Client: What chemical problem does this site on the Tol-pal system-associated acyl-CoA thioesterase, from a Gammaproteobacteria bacterium, pose for an antibody?

Consultant: Its strands and loops mix acidic, basic and nonpolar side chains. A binder has to cover the greasy ones while accommodating charges of both signs. Every structure and outcome here is computed, with no laboratory measurement behind it.

Client: The target sequence is: MSKVHRCRDLDIFVFVEDTDFQGIVYHANYLKYFERARSSCLKDLDISQSEEIAVGKVFIIKTINIEFVKPAKIEDNLVVSSEIEYSSNARLFFHQQIKRKESDDIICSGKVEVCFYDQNKDKPVAFPKKLLKVFKNE

The starting antibody Fv, numbered sequentially along each chain, is: VH: QVQLVQSGAEVKKPGSSVKVSCKASGYTFTEDKTHWVRQAPGQGLEWMGWIKAGSGTTQYNEKFKGRVTITADKSTSTAYMELSSLRSEDTAVYYCARQGISITYWGQGTTVTVSS VL: DIQMTQSPSSLSASVGDRVTITCKASQNIYKFLAWYQQKPGKAPKSLISSGGDLQSGVPSRFSGSGSGTDFTLTISSLQPEDFATYFCQQQFDTTLTFGQGTKVEIK

Backbone model:
């Protein structure tokens, strides 16, 4: 069947710095909230991006599809939910949503295609084994 | 492997209640909503309610409010649906379903027959 | 509450035919719509999520399109194993509402 991993939800409090002059969260900042959630998920799986960077390997976004539904406002409490879908040893998809915590309204939804890249060899490589083990059936 | 395994078929008398279990595995049970959906013979799918096991928060279809109780046991990763004051029109297959971020997985279904 | 109106209620088609099933939401649900296939005696099976995201293991002859209020499931070349009832389901709010279903029969 499909191989998925449900990440722990990440709470976000919207600060003044996140908002534009209209008092709503600027579009690009939702992408930052998504990134924090992905990084938190990898950390929970005992994957250190700084250690991978030290040996020249990085996670990169290949594509992102995003739908903006409702604006978030200053001092909103948001929840970023994330789920990793296994596609191959070289390709994962993060399915992510941001909801307002109290009302459960969808604020923003995204699908993020992620690859793992070796900067020294200048090519894509298989994800770390710690990550791939999450999807293996054993 | 996301898997939802439901308790076995039940035959019940009118006026009694039924409690169906749904044991989840292969995902973080506490983060996702677990829904209950029923299907009467030859009919469509009818949503009954959901629980988020981590918080205990529930929402019910108003049609069933007062008769349905949805609970969860985090330690066994099991959701339960109890329907009281059963009538013949409650005869249906009862499904649990895990609503993920985009993908929904279903249990195998539990047939509940209400007859006198 | 979001209501899902599905049509037709049933259809008959031959192997190889292109089949189109429509689903209409009572309000804007953006792309948040799923399609399911259900065979007799079985639980529903997820085909498509988010309006057009084909699930793993689903044949490429299945496709979903649309956004807003109007959505379409298309089977480009009907096969004998596609005999089933198909349901749409909105993924927009916290409740699950389903279309009434479309029974596809092979002539």
């Amino acid at each position: 069947m499909s191989k998925v991993h449900r990440c722990r939800d990440l709470d976000i409090f919207v600060f003044v710095e996140d908002t534009d002059f209209q008092g709503i969260v600027y579009h690009a900042n939702y992408l930052k909230y998504f990134e924090r959630a992905r990084s938190s998920c990898l950390k929970d799986l005992d994957i250190s991006q700084s250690e991978e960077i030290a040996v020249g390997k990085v996670f990169i976004i290949k594509t992102i599809n995003i739908e903006f539904v409702k604006p978030a406002k200053i001092e909103d409490n948001l929840v970023v939910s994330s789920e990793i879908e296994y596609s191959s040893n070289a390709r994962l998809f993060f399915h992510q949503q941001i909801k307002r915590k109290e009302s459960d309204d969808i604020i923003c939804s995204g699908k993020v295609e992620v690859c793992f890249y070796d900067q020294n060899k200048d090519k894509p490589v298989a994800f770390p084994k710690k990550l791939l083990k999450v999807f293996k059936n054993e | 492997q996301v898997q939802l395994v439901q308790s076995g078929a039940e035959v019940k008398k009118p006026g009694s209640s039924v409690k169906v279990s749904c044991k989840a595995s292969g995902y973080t049970f506490t983060e996702d909503k677990t829904h209950w959906v029923r299907q009467a013979p030859g009919q469509g799918l009818e949503w009954m309610g959901w629980i988020k096991a981590g918080s205990g928060t529930t929402q019910y279809n108003e049609k069933f409010k007062g008769r349905v109780t949805i609970t969860a046991d985090k330690s066994t990763s099991t959701a339960y649906m109890e329907l009281s004051s059963l009538r013949s029109e409650d005869t249906a297959v009862y499904y649990c379903a895990r609503q993920g971020i985009s993908i929904t997985y279903w249990g195998q279904g539990t047939t509940v027959t209400v007859s006198s | 509450d979001i209501q899902m109106t599905q049509s037709p209620s049933s259809l008959s088609a031959s192997v190889g035919d292109r089949v189109t099933i429509t689903c209409k939401a009572s309000q804007n649900i953006y792309k948040f719509l799923a399609w399911y296939q259900q065979k007799p005696g079985k639980a529903p099976k997820s085909l498509i999520s988010s309006g057009g995201d084909l699930q793993s293991g689903v044949p490429s002859r299945f496709s979903g399109s649309g956004s807003g209020t109007d959505f379409t499931l298309t089977i480009s070349s009907l096969q004998p194993e596609d005999f089933a009832t198909y349901f749409c389901q909105q993924q927009f709010d916290t409740t699950l509402t389903f279309g009434q279903g479309t029974k596809v029969e092979i002539k």

What happens with serine in place of heavy Gly54, arginine in place of heavy Ser102 and leucine in place of light Phe32?

Consultant: Predicted affinity decreases. Heavy Arg102 keeps the hydrogen bond to target His95 and pairs with Glu85, but sits near positive Lys111. Light Leu32 only grazes target Val69, Ile106 and Ser109, which the larger ring covered, so lost packing may contribute. Heavy position 54 stays out of contact.

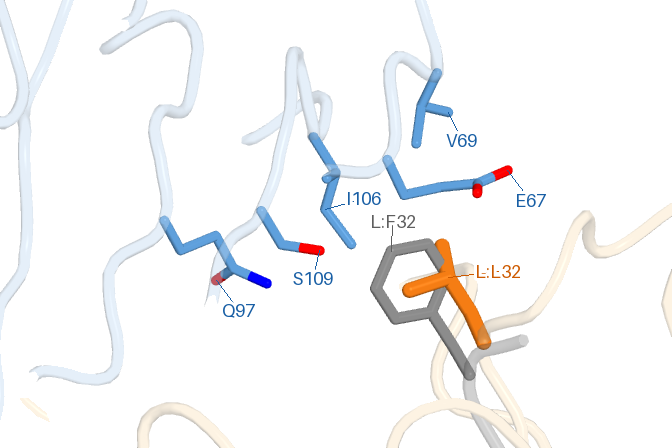
Leucine in place of light Phe32 near target Val69, Ile106 and Ser109, with the old side chain gray, the new one orange and target residues blue. Here and below, any dashes link polar atoms that lie close in one sampled model; a bond that most other predictions lack is treated as absent in the text.

Client: And tyrosine in place of heavy Asp32, with tryptophan in place of light Thr94?

Consultant: Computed binding goes down sharply, and the variant cannot be placed reliably. Heavy Asp32 forms a salt bridge with target Arg6 that tyrosine cannot reproduce, while light Thr94 rests against target Asp104. Lost charge or added bulk could be responsible.

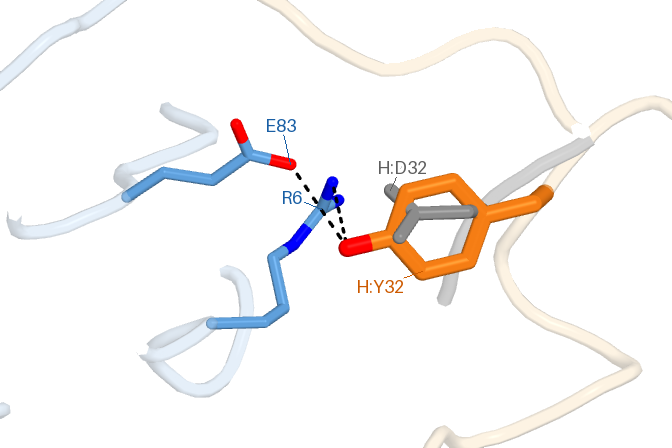
Tyrosine in place of heavy Asp32, with target Arg6 and Glu83.

Client: What about proline in place of light Phe32 and threonine in place of light Asp53?

Consultant: Predicted affinity decreases steeply. Proline gives up the ring's hold on target Glu67, Val69, Ile106 and Ser109. Threonine still touches target Lys111, but without aspartate's salt bridge. New contacts elsewhere apparently fail to compensate.

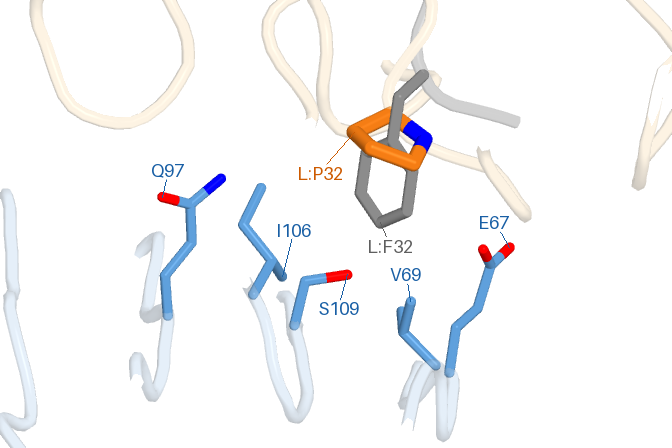
Proline in place of light Phe32, with target Glu67, Val69, Ile106 and Ser109.

Client: Suppose we put asparagine in place of heavy Gly26, glutamine in place of heavy Arg98 and alanine in place of light Asp53?

Consultant: Computed binding is essentially unchanged, and the baseline stays. None of the new residues makes steady contact, so the salt bridges from heavy Arg98 to target Glu83 and light Asp53 to target Lys111 disappear. Relieving Arg98's repulsion with target Arg6, and a new bridge from heavy Lys52 to target Asp104, may offset that.

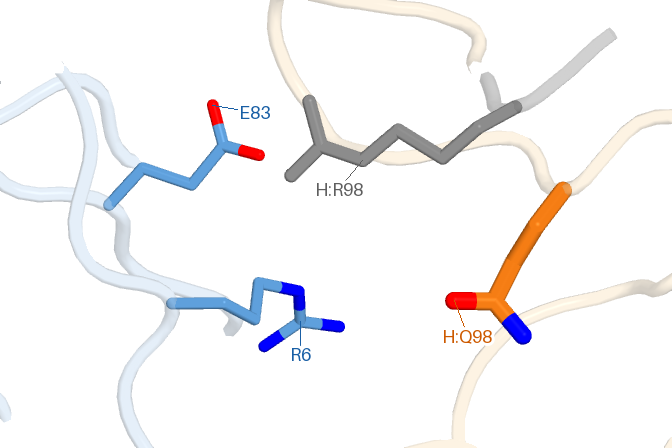
Glutamine in place of heavy Arg98, with target Arg6 and Glu83.

Client: How about lysine in place of heavy Thr57 and serine in place of heavy Ile103?

Consultant: Predicted affinity increases, and this variant becomes the baseline. The long lysine hydrogen-bonds to the backbone of target Glu102, where threonine made no contact. Serine trades a slight touch on target Val4 for one on Glu83. Heavy Lys52 also pairs with target Asp104, suggesting that this acidic loop welcomes positive side chains.

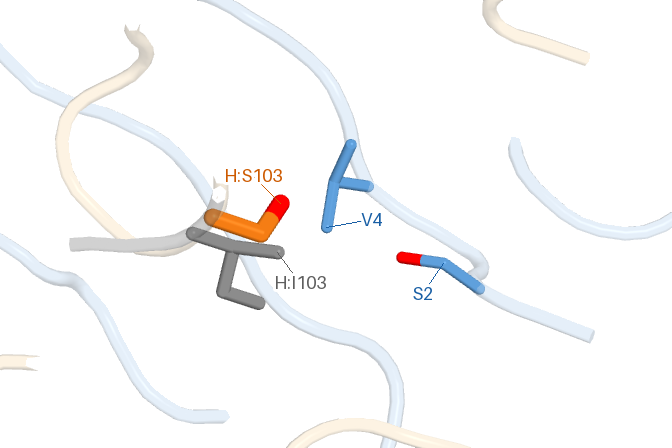
Serine in place of heavy Ile103, with target Ser2 and Val4.

Client: What of glutamine in place of heavy Ile101, aspartate in place of heavy Tyr105, glycine in place of light Phe32 and tyrosine in place of light Ser56?

Consultant: There is a large decrease in predicted affinity, with no trustworthy arrangement of the complex. In the baseline, heavy Ile101 lies across target Ser81 to Glu83 and His95 to Gln97, heavy Tyr105 meets target Val4, light Phe32 covers the target Val69 patch and light Ser56 touches target Ser2. Removing so much nonpolar surface is a plausible cause.

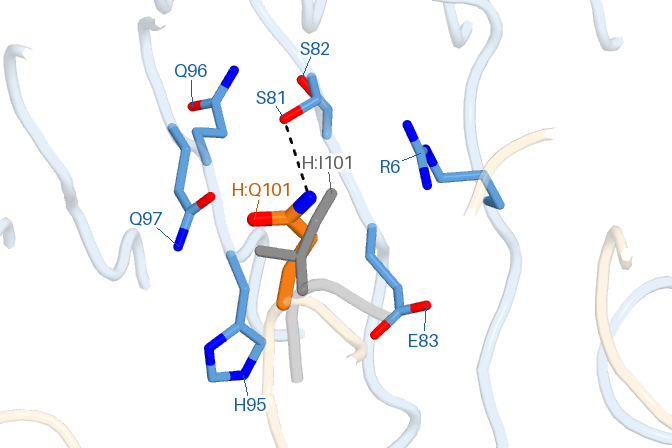
Glutamine in place of heavy Ile101, with target Arg6, Ser81 to Glu83 and His95 to Gln97.

Client: And histidine in place of heavy Glu31, with arginine in place of heavy Ile101?

Consultant: Computed binding goes down a long way. Histidine avoids the repulsion with target Asp9 and leans on Arg8, but loses a backbone hydrogen bond to Arg6. Arginine retains only target Glu83 and His95 from isoleucine's broad footprint, suggesting that a compact side chain fits better despite the nearby acid.

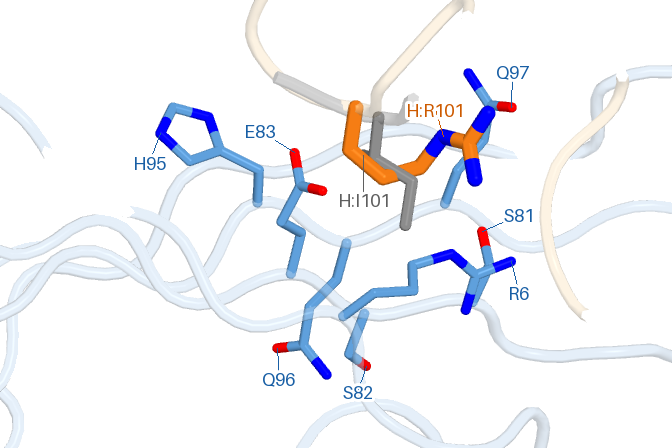
Arginine in place of heavy Ile101, with target Ser81 to Glu83 and His95 to Gln97.

Client: What about asparagine in place of heavy Ile101 and tryptophan in place of light Phe92?

Consultant: Predicted affinity decreases greatly, and the binding position is uncertain. Asparagine is near isoleucine's size but polar, so it may sit poorly against the target strands. The larger tryptophan could also disturb light Phe92's contact with target Val69.

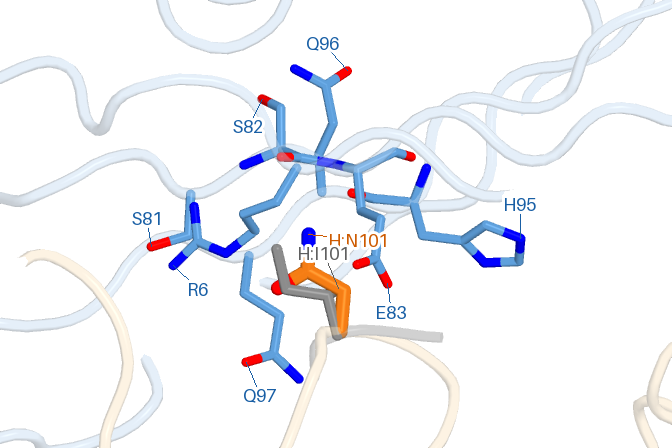
Asparagine in place of heavy Ile101, overlaid on the baseline's pose, with target Ser81 to Glu83 and His95 to Gln97.

Client: How does it go with arginine in place of heavy Lys52, isoleucine in place of heavy Ser102 and tyrosine in place of light Phe92?

Consultant: Computed binding goes up, and all three replacements carry forward. Arginine preserves the salt bridge to target Asp104, and tyrosine the contact with Val69. Isoleucine loses serine's side-chain hydrogen bond to target Glu83 but keeps the backbone one, and extends its packing from His95 to Val4, Glu83 and Glu85. That wider coverage is a likely contributor.

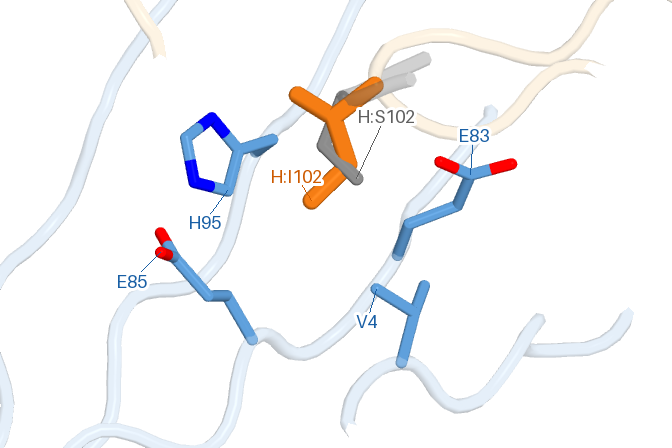
Isoleucine in place of heavy Ser102, with target Val4, Glu83, Glu85 and His95.

Client: Consider asparagine in place of heavy Glu31, leucine in place of heavy Ala53, phenylalanine in place of light Asp53 and serine in place of light Thr94.

Consultant: Predicted affinity increases, making this the baseline. Neutral asparagine turns repulsion with target Asp9 into a hydrogen bond. Phenylalanine exchanges the bridge to target Lys111 for packing against Glu85, serine loosens contact with Asp104, and leucine, like alanine, has no steady partner. Heavy Tyr27 and Phe29 also settle against target Arg6, so the credit may be shared.

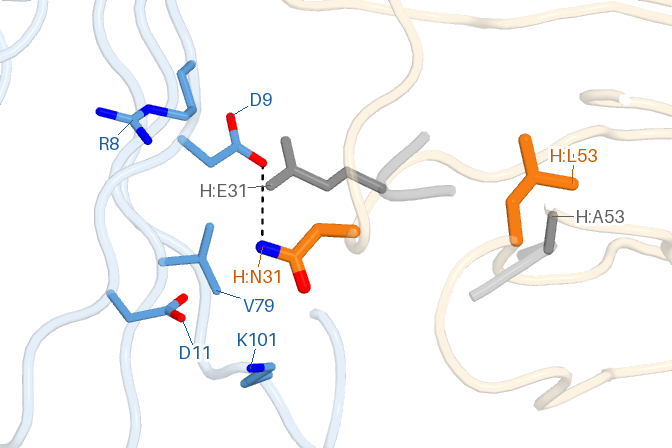
Asparagine in place of heavy Glu31 and leucine in place of heavy Ala53, with target Arg8, Asp9 and Lys101.

Client: And aspartate in place of heavy Thr30, with glutamate in place of heavy Gly100?

Consultant: Predicted affinity holds about level, so neither is kept. Heavy position 30 remains out of contact. Where glycine only brushed the target, glutamate pairs with Arg6 but approaches negative Glu83, and heavy Ile101 loses some packing. These effects may cancel.

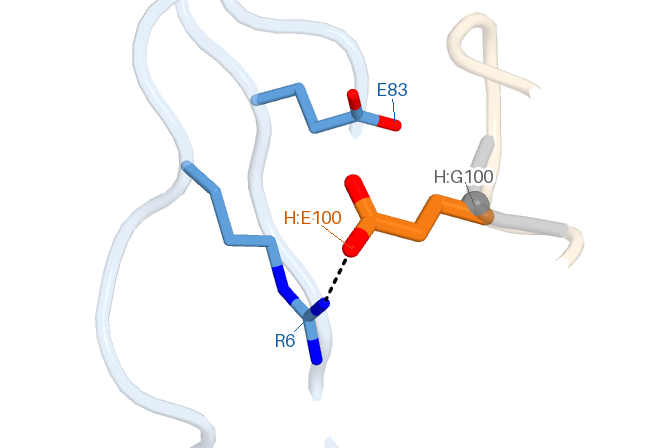
Glutamate in place of heavy Gly100, with target Arg6 and Glu83.

Client: What about tyrosine in place of heavy Phe29, leucine in place of heavy Asn31, tyrosine in place of light Lys31 and valine in place of light Ser94?

Consultant: Computed binding goes down heavily. Heavy Tyr29 only skims target His5 and Arg6, whereas phenylalanine lay along Arg6 to Arg8, and leucine forfeits the hydrogen bond to Asp9. Light Tyr31 gains a hydrogen bond to target Ser109 and valine presses on Asp104, apparently too little in return.

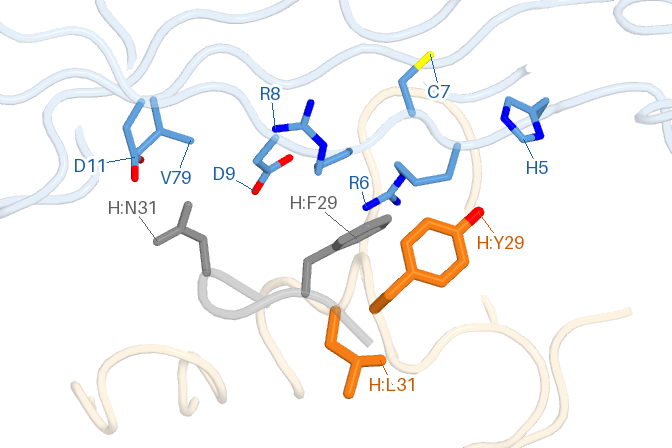
Tyrosine in place of heavy Phe29 and leucine in place of heavy Asn31, with target His5 to Asp9.

Client: And those same heavy replacements, with leucine in place of light Lys31 and alanine in place of light Ser94?

Consultant: Again predicted affinity decreases markedly. Here heavy Tyr29 keeps the packing along target Arg6 to Arg8, while heavy Leu31 meets target Val79 and Lys101. Light Leu31 touches target Glu67, and alanine has no partner. Both variants lack the hydrogen bond to target Asp9, making it a suspect, though tyrosine's role cannot be separated.

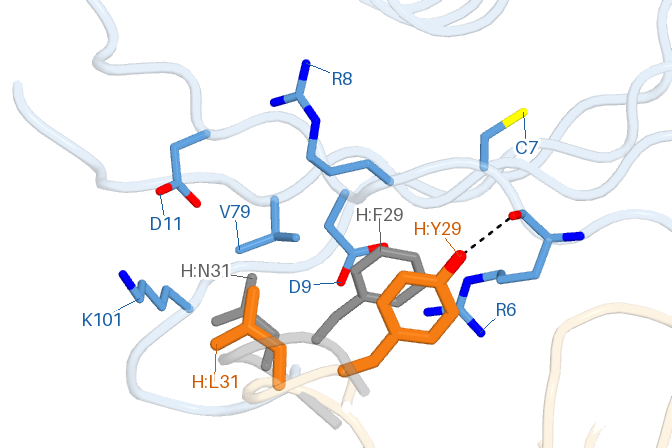
Tyrosine in place of heavy Phe29 and leucine in place of heavy Asn31, with target Arg6 to Asp9, Val79 and Lys101.

Client: What follows from methionine in place of heavy Phe29, histidine in place of heavy Lys33, leucine in place of heavy Ile101 and arginine in place of light Phe32?

Consultant: A large decrease in predicted affinity. Methionine keeps only target Arg6, histidine reduces the Asp104 salt bridge to a hydrogen bond, and leucine misses His95. Arginine hydrogen-bonds to target Ser109 but abandons Val69. Several modest losses probably add up.

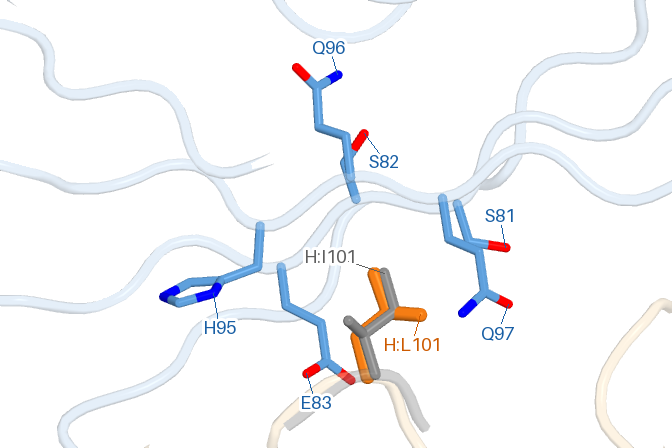
Leucine in place of heavy Ile101, with target Ser81 to Glu83 and His95 to Gln97.

Client: How about tyrosine in place of heavy Trp50, glutamine in place of heavy Arg52, lysine in place of heavy Ile102 and leucine in place of light Lys31?

Consultant: Computed binding goes down substantially. Tyrosine and glutamine both lose target Asp104, removing a light touch and a salt bridge. Lysine reaches target Glu85 but leaves Val4, and heavy Ile101 slips off target Gln96 and Gln97. Leucine's contact with target Glu67 seems insufficient compensation.

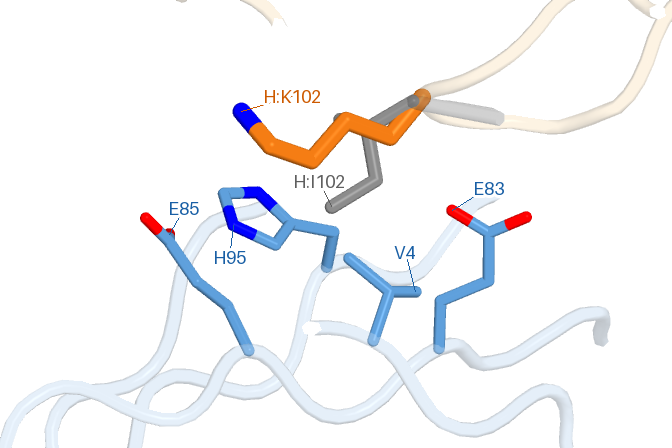
Lysine in place of heavy Ile102, with target Val4, Glu83, Glu85 and His95.

Client: And leucine in place of heavy Lys57, arginine in place of heavy Ile102 and methionine in place of light Phe32?

Consultant: Predicted affinity decreases sharply. Leucine drops the hydrogen bond to target Glu102, and methionine loses Ser109. Arginine bridges to target Glu85, but heavy positions 101 and 102 both lose their backbone hydrogen bonds to target Glu83. Close fit may matter more here than charge pairing.

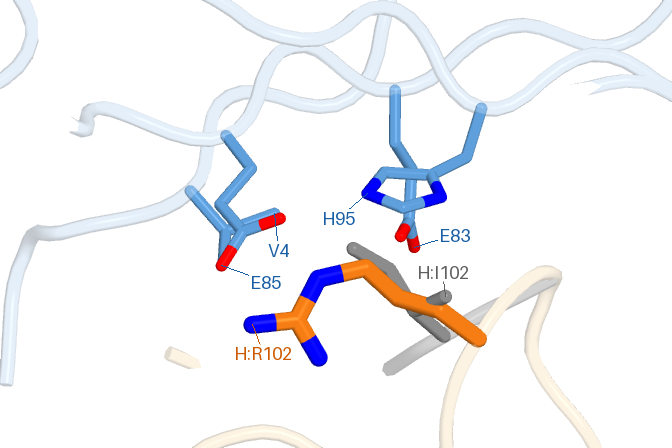
Arginine in place of heavy Ile102, with target Val4, Glu83, Glu85 and His95.

Client: What about histidine in place of heavy Tyr27, aspartate in place of heavy Asn31, glutamate in place of heavy Lys57 and glycine in place of light Tyr30?

Consultant: Computed binding goes down. Histidine trades packing against target Arg6 for a hydrogen bond to its backbone and contact with His5. Aspartate restores repulsion with target Asp9, glutamate loses Glu102, and glycine largely uncovers Glu67 and Val69. Any of those losses could contribute.

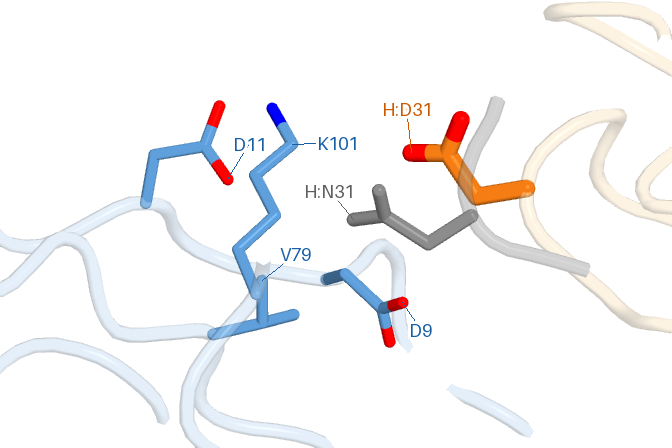
Aspartate in place of heavy Asn31, with target Asp9, Asp11, Val79 and Lys101.

Client: Which design comes out best overall?

Consultant: The baseline with heavy Asn31, Arg52, Leu53, Lys57, Ile102 and Ser103, and light Phe53, Tyr92 and Ser94. Its predicted affinity is far above the start's, and its interface is modelled with confidence.

Its sequence is: VH: QVQLVQSGAEVKKPGSSVKVSCKASGYTFTNDKTHWVRQAPGQGLEWMGWIRLGSGKTQYNEKFKGRVTITADKSTSTAYMELSSLRSEDTAVYYCARQGIISTYWGQGTTVTVSS VL: DIQMTQSPSSLSASVGDRVTITCKASQNIYKFLAWYQQKPGKAPKSLISSGGFLQSGVPSRFSGSGSGTDFTLTISSLQPEDFATYFCQQQYDSTLTFGQGTKVEIK

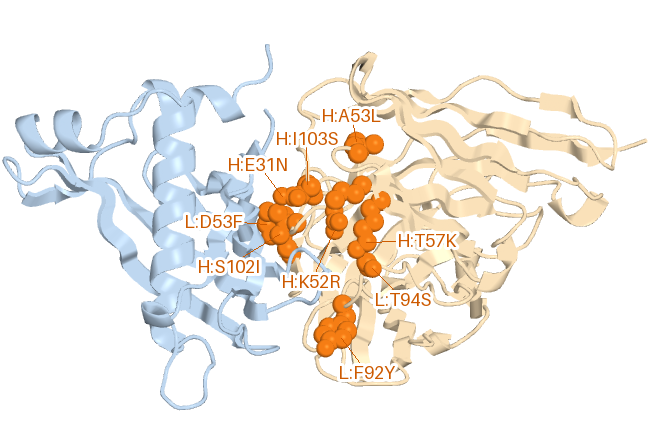
The final complex, with the target pale blue, the binder pale orange and side chains differing from the start as orange spheres.

Client: So what does this target want from a binder?

Consultant: Replacements always come in groups, so individual roles are inferred. The predictions favor isoleucines at heavy 101 and 102 against the target strands bearing Glu83 and His95, with backbone hydrogen bonds to Glu83. They favor aromatic rings at light 30, 32 and 92 around target Val69, and at heavy 27 and 29 against target Arg6.

Around these, they favor heavy Asp32 opposite target Arg6, neutral heavy Asn31 beside target Asp9, and positive residues at heavy 33, 52 and 57 facing the target loop with Glu102 and Asp104.

Avoid polar residues at heavy 101, positive ones at heavy 102, acids or leucine at heavy 31, and loss of the ring at light 32. A new salt bridge seems a poor trade when it costs close packing.